Tuning a minibinder against a Steinernema ferroxidase

A tryptophan sat on a strand of the target, a ferroxidase from Steinernema, offering a broad aromatic ring in a site that also held valines, prolines, polar residues and an arginine. The binder was a helical minibinder of 68 residues. All structures here were modelled, and every effect on binding was judged from how a model rated the interface, with nothing measured.

Target sequence, possibly one domain of the protein: MLAATSRLVLRAVQPTLLRSSASAGPSRAYSIATSTDKPTVIQFEKQCEDSLHRITDYLDTFPEWLDCHTEFDINFAMGVITAKISPEVGTYVINKQSPNLQIWLSSPKSGPKRYDLVGNKWVYSHDNVSLDELLTKELRSIYKTDKIDFTEHI

Starting binder: DEKEEFKREIEYLFSIIDKYPDNFSPETAEDLYEMLKSLREDVDHSDNYTQPFVELNFIRSYLKEVIQ

Target residues named below are numbered 78 or higher, and all lower numbers belong to the binder. Binder helix 2 ran past the tryptophan, W104, and on to P112, R114, Y124 and H126, while helix 3 lay against V80, V93, S106 and the neighboring loop. Each mutant was made from the baseline, the best design up to that point, and compared with it.

D31→W + Q51→S was predicted to diminish binding sharply. Binder D31 had formed a salt bridge with target R114 and a hydrogen bond with Y124, and Q51 had rested on V80. The mutant could not be placed reliably. Trading a compact carboxylate for a bulky neutral ring was a plausible cause, though the serine may have contributed.

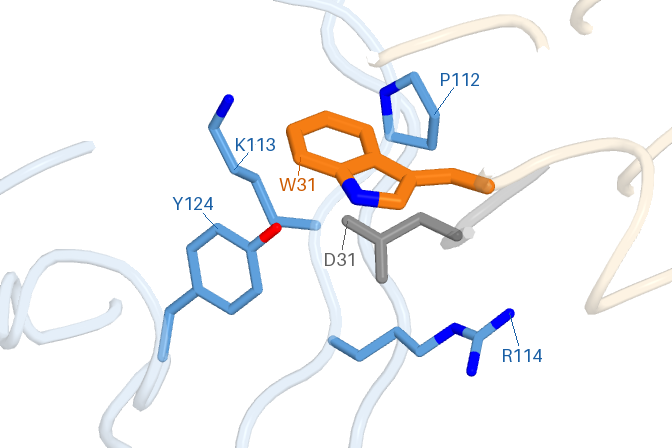
D31→W near target P112, R114 and Y124, with the old side chain gray, the new one orange and target residues blue. In every panel, a dashed line is a polar contact in that particular model; the text follows the consensus of the predictions, so the two can differ.

F58→W + Y62→R was far inferior by the score. Binder F58 had lain against target S106 and S107, and Y62 against G111 and P112. No trustworthy pose emerged, so crowding by the larger ring and loss of aromatic packing on the proline both remained guesses.

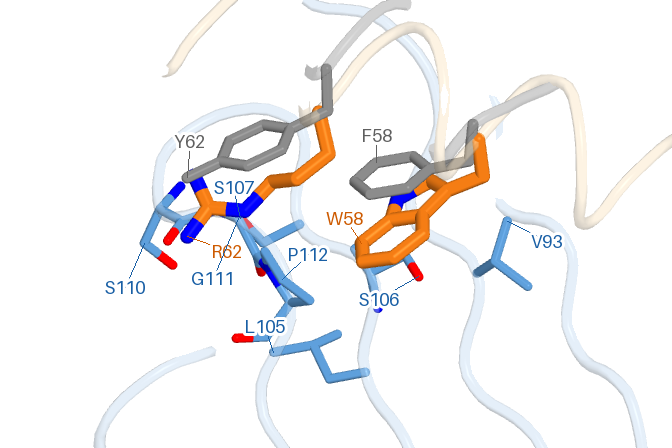
F58→W + Y62→R laid onto the earlier pose, near target S106, S107, G111 and P112.

M35→V was computed to be unfavorable. The methionine had touched both target W104 and P112, whereas valine reached only W104, and binder D31 lost its packing on R114. A long, flexible side chain probably spanned this stretch better than a short, branched one.

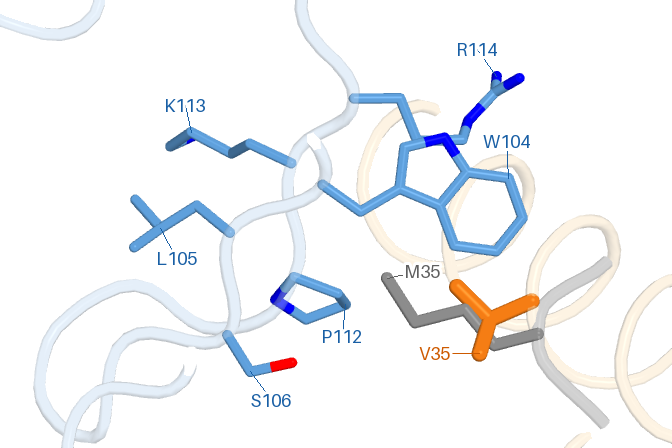
M35→V near target W104, P112 and R114.

For E30→D + D31→K, the computed effect was strongly unfavorable, and the binder's position became uncertain. Both original acids had paired with target R114, and E30 had also hydrogen-bonded to H126. Shortening one and reversing the charge of the other likely undid that arrangement, in shares that could not be separated.

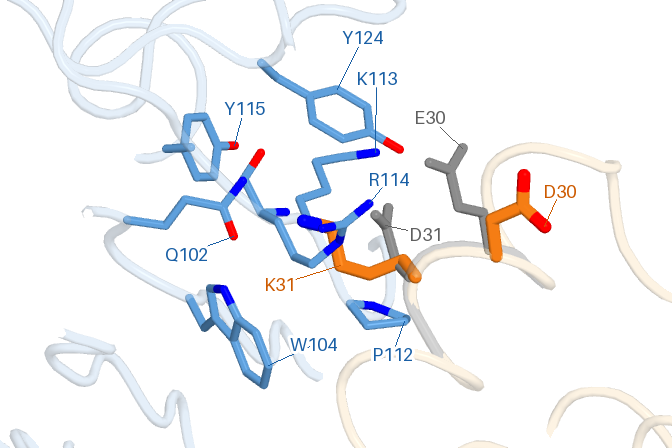
E30→D + D31→K laid onto the earlier pose, near target P112, R114 and Y124.

E34→R + F58→W was also predicted to weaken binding greatly, leaving no dependable pose. Binder E34 had lain against target R114, so arginine there may have set like charges side by side. However, the tryptophan replacing F58 beside S106 and S107 had already appeared in another heavily penalized mutant and could equally have been responsible.

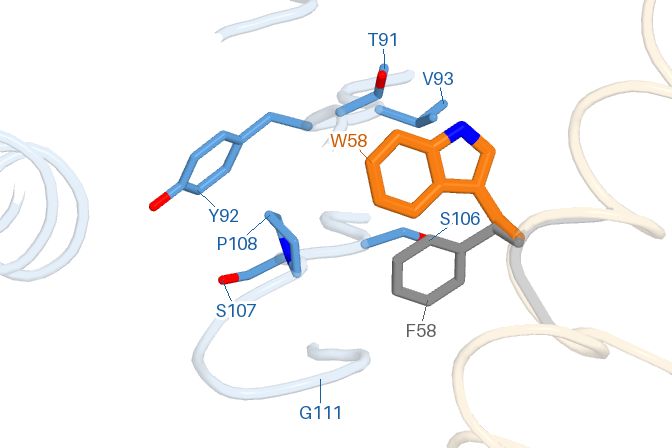
F58→W laid onto the earlier pose, near target V93, S106, S107 and P108.

On its own, F58→L was inferior by the score. Leucine kept target S106 and picked up V93 but let go of S107, while binder V54 lost its own contact with V93. The flat ring seemed to suit this pose better than a branched aliphatic group.

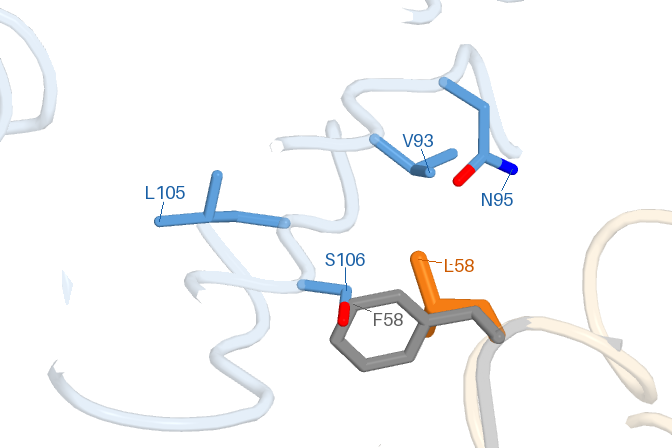
F58→L, with the old binder laid onto the new pose, near target V93, N95 and S106.

E30→K + L32→V brought a large drop in predicted binding, with no credible placement. Lysine put a positive charge where glutamate had engaged target R114 and H126, and valine shortened a side chain that had rested on P112. Charge repulsion was the more obvious suspect, but it was not tested alone.

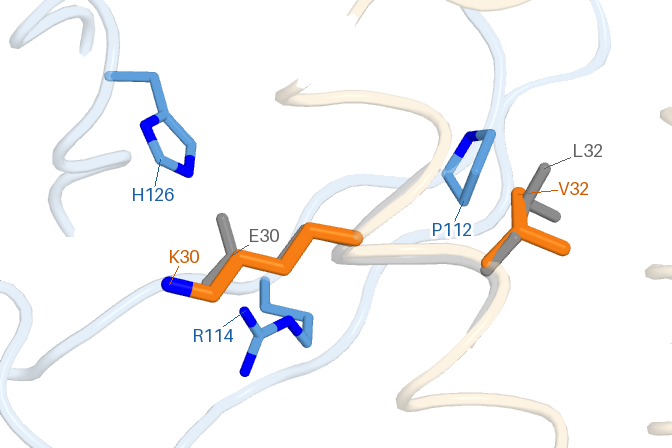
E30→K + L32→V laid onto the earlier pose, near target P112, R114 and H126.

D31→Y + F58→Y was computed to be highly unfavorable, and its pose was unresolved. It removed the acid that had bound target R114 and Y124 and added a hydroxyl to the ring beside S106 and S107. Every replacement of D31 had fared this badly, which suggested a need for the aspartate, although each came with a second substitution.

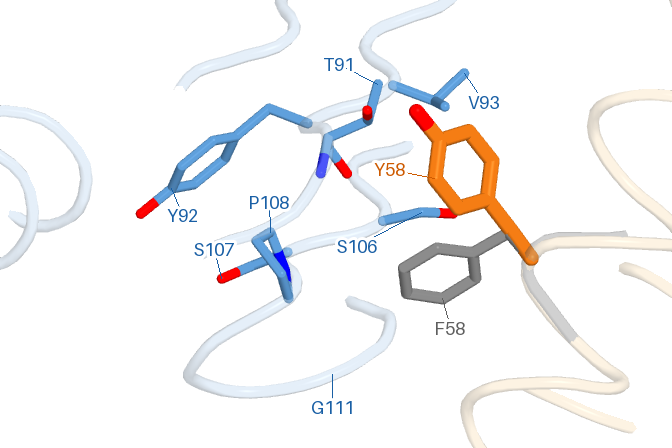
F58→Y laid onto the earlier pose, near target V93, S106, S107 and P108.

F14→I was predicted to boost binding. Neither side chain at this helix 1 position made a lasting contact with the target. Elsewhere, binder L39 and E55 gained packing on target W104, and S38 gained a hydrogen bond to N100. The smaller residue may have let the binder's helices settle differently, an indirect effect. This mutant became the baseline.

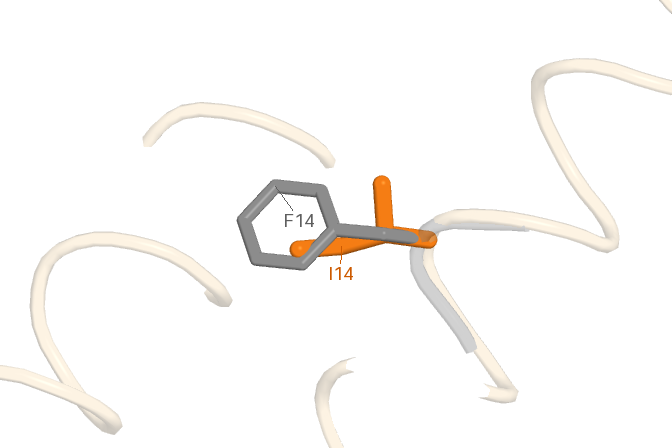
F14→I, with the old binder laid onto the new pose and no target residue close enough to be drawn.

E34→D was inferior by the score. Aspartate kept the packing on target R114 and even added a salt bridge to it, while binder M35 lost a contact it made with K113 in the new baseline. These changes did not clearly explain the result, and they showed that an extra salt bridge need not improve a design.

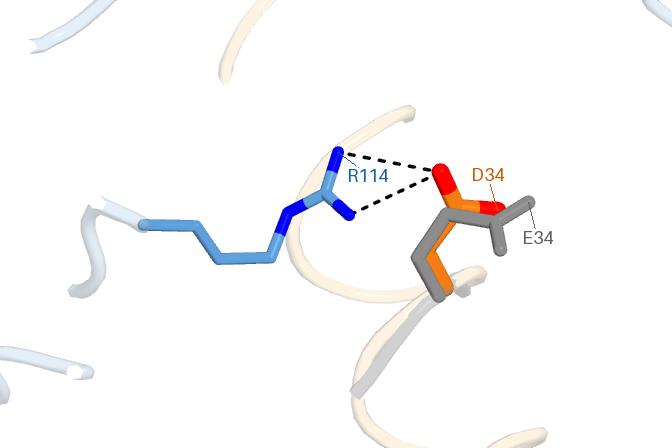
E34→D beside target R114.

Predicted binding fell with L32→F + Q51→T. Phenylalanine still lay on target P112 and binder D31 gained packing there, but Y62 lost it, and M35 left K113. Threonine kept V80 while giving up the glutamine's packing on N95 and hydrogen bond to Q97. Either rearrangement around the proline or the shorter reach at position 51 could have mattered.

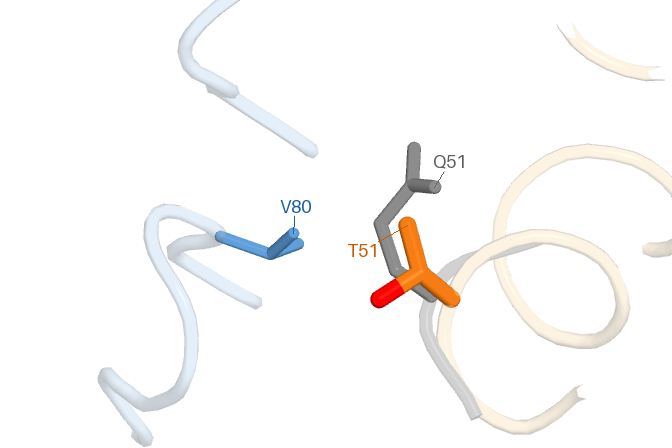
Q51→T, with the old binder laid onto the new pose, beside target V80.

E34→D + F58→A was computed to be unfavorable. Aspartate again formed a salt bridge with target R114, and alanine touched V93 instead of S106 and S107. Binder Q51 gained a hydrogen bond to N95, but the contacts of D31 packing on Y124, M35 with K113 and S38 with N100 were lost. Since E34→D had been unfavorable alone, the alanine could not be blamed with confidence.

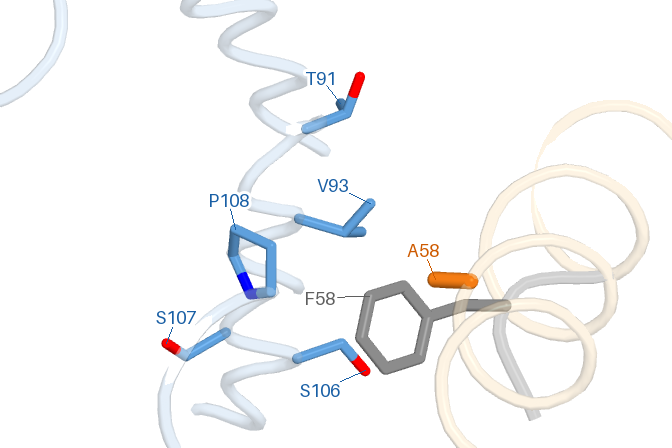
F58→A near target V93, S106, S107 and P108.

K37→T + E55→V was far superior by the score. Position 37 had no persistent target contact before or after. At position 55, valine kept the packing on target W104 and gave up the glutamate's hydrogen bond to S106. The pose shifted, and binder M35 left K113. Replacing a charge with a nonpolar group beside the tryptophan probably spared the cost of stripping water from a carboxylate, though threonine's share was unknown. Both substitutions entered the baseline.

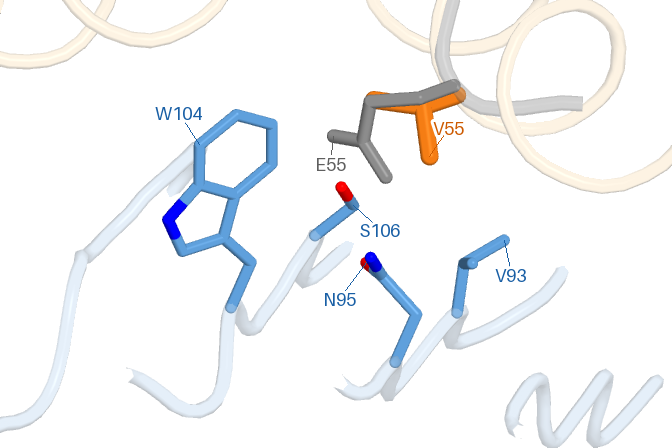
E55→V near target V93, N95, W104 and S106.

With Q51→P + V54→I, the computed effect was favorable. Glutamine had touched target V80 and N95 and hydrogen-bonded to Q97 and the K96 backbone, whereas proline packed on M78 and V80. Isoleucine kept the valine's contact with V93 and added V80, and binder T50 reached M78 as the pose moved. Broader nonpolar packing apparently outweighed the lost hydrogen bonds, and proline is often tolerated near the start of a helix. The pair was carried forward together.

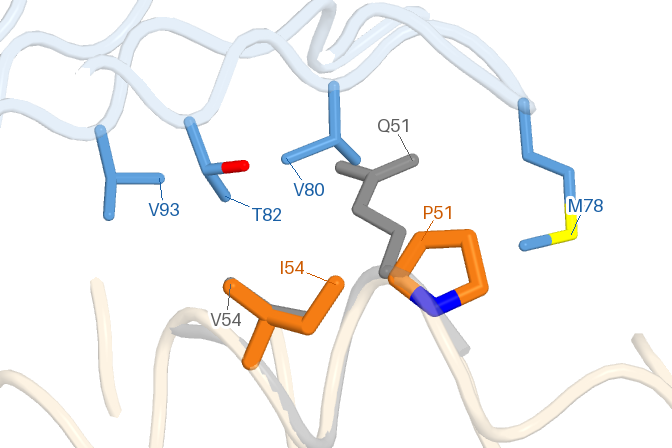
Q51→P + V54→I, with the old binder laid onto the new pose, near target M78, V80 and V93.

D42→A + Y62→F was predicted to diminish binding. Binder D42 had hydrogen-bonded to target Q97, while alanine only grazed P99. Phenylalanine preserved the tyrosine's packing on G111 and P112. In the shifted pose, binder Y49 bonded to Q97 and F58 reached G111, but E30 lost its salt bridge with R114, and T50 and P51 left M78. Losing the aspartate's hold may have let the binder slide, although the missing hydroxyl could not be excluded.

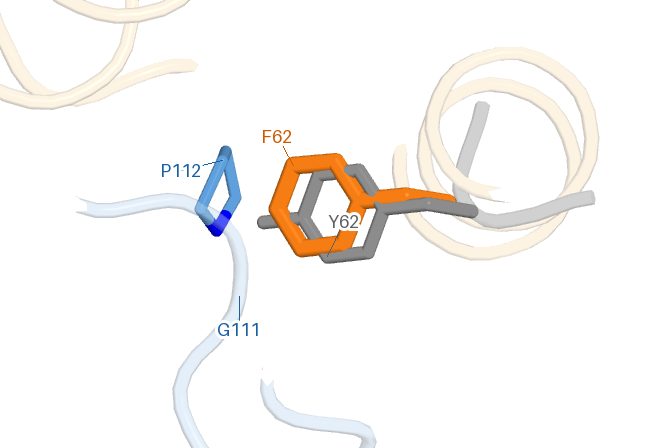
Y62→F beside target G111 and P112.

R40→Y + F58→A was computed to be roughly neutral, and the baseline was kept. Position 40 made no stable target contact either way, and alanine again exchanged S106 and S107 for V93. As the pose moved, binder M35 gained K113, D42 gained P99 and V55 gained N95, while P51 left M78 and V80 and V55 left W104. The ring at position 58 thus looked dispensable in this setting, perhaps because the binder repositioned or the new tyrosine compensated.

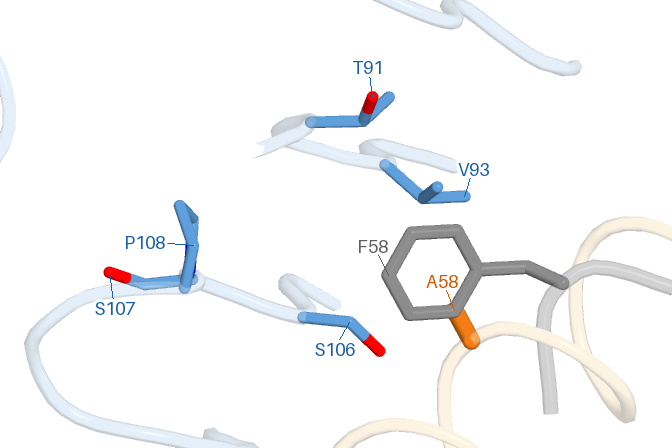
F58→A near target V93, S106, S107 and P108.

The best design overall carried F14→I + K37→T + Q51→P + V54→I + E55→V. It was far superior to the starting binder by the score, and its interface was modelled with confidence.

Final binder: DEKEEFKREIEYLISIIDKYPDNFSPETAEDLYEMLTSLREDVDHSDNYTPPFIVLNFIRSYLKEVIQ

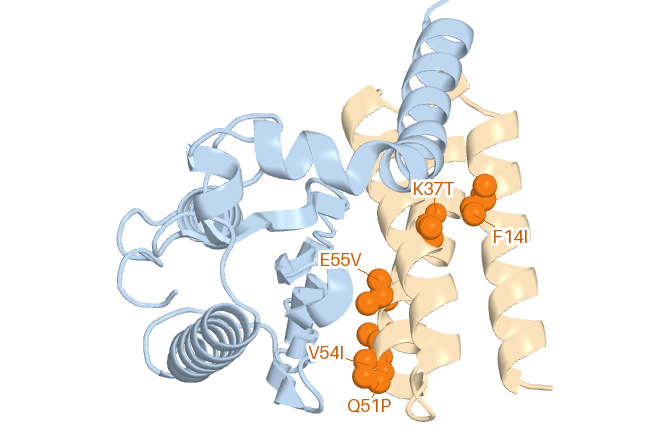
The whole final complex, with the target pale blue, the binder pale orange and side chains that differ from the start as orange spheres.

Taken together, the predictions favored a nonpolar center flanked by well-placed polar groups. Target W104 was best served by binder M35, L39 and V55, with the long methionine also reaching P112. The patch of target M78, V80 and V93 suited compact, largely nonpolar residues at binder T50, P51 and I54. At the polar edge, the favored design kept the acids E30 and D31 against target R114, H126 and Y124, with glutamate rather than aspartate at position 34. Binder S38 and D42 supplied hydrogen bonds to target N100 and Q97, while L32 and Y62 covered P112. Phenylalanine was a sound choice at position 58, though not always required, and isoleucine was preferred at position 14, away from the interface.

The predictions argued against shortening M35 or E34 and against leucine at position 58. On the less certain evidence of paired substitutions, they also disfavored positive charges facing target R114, bulky rings in place of D31, rings larger than phenylalanine at position 58, and removal of the D42 carboxylate.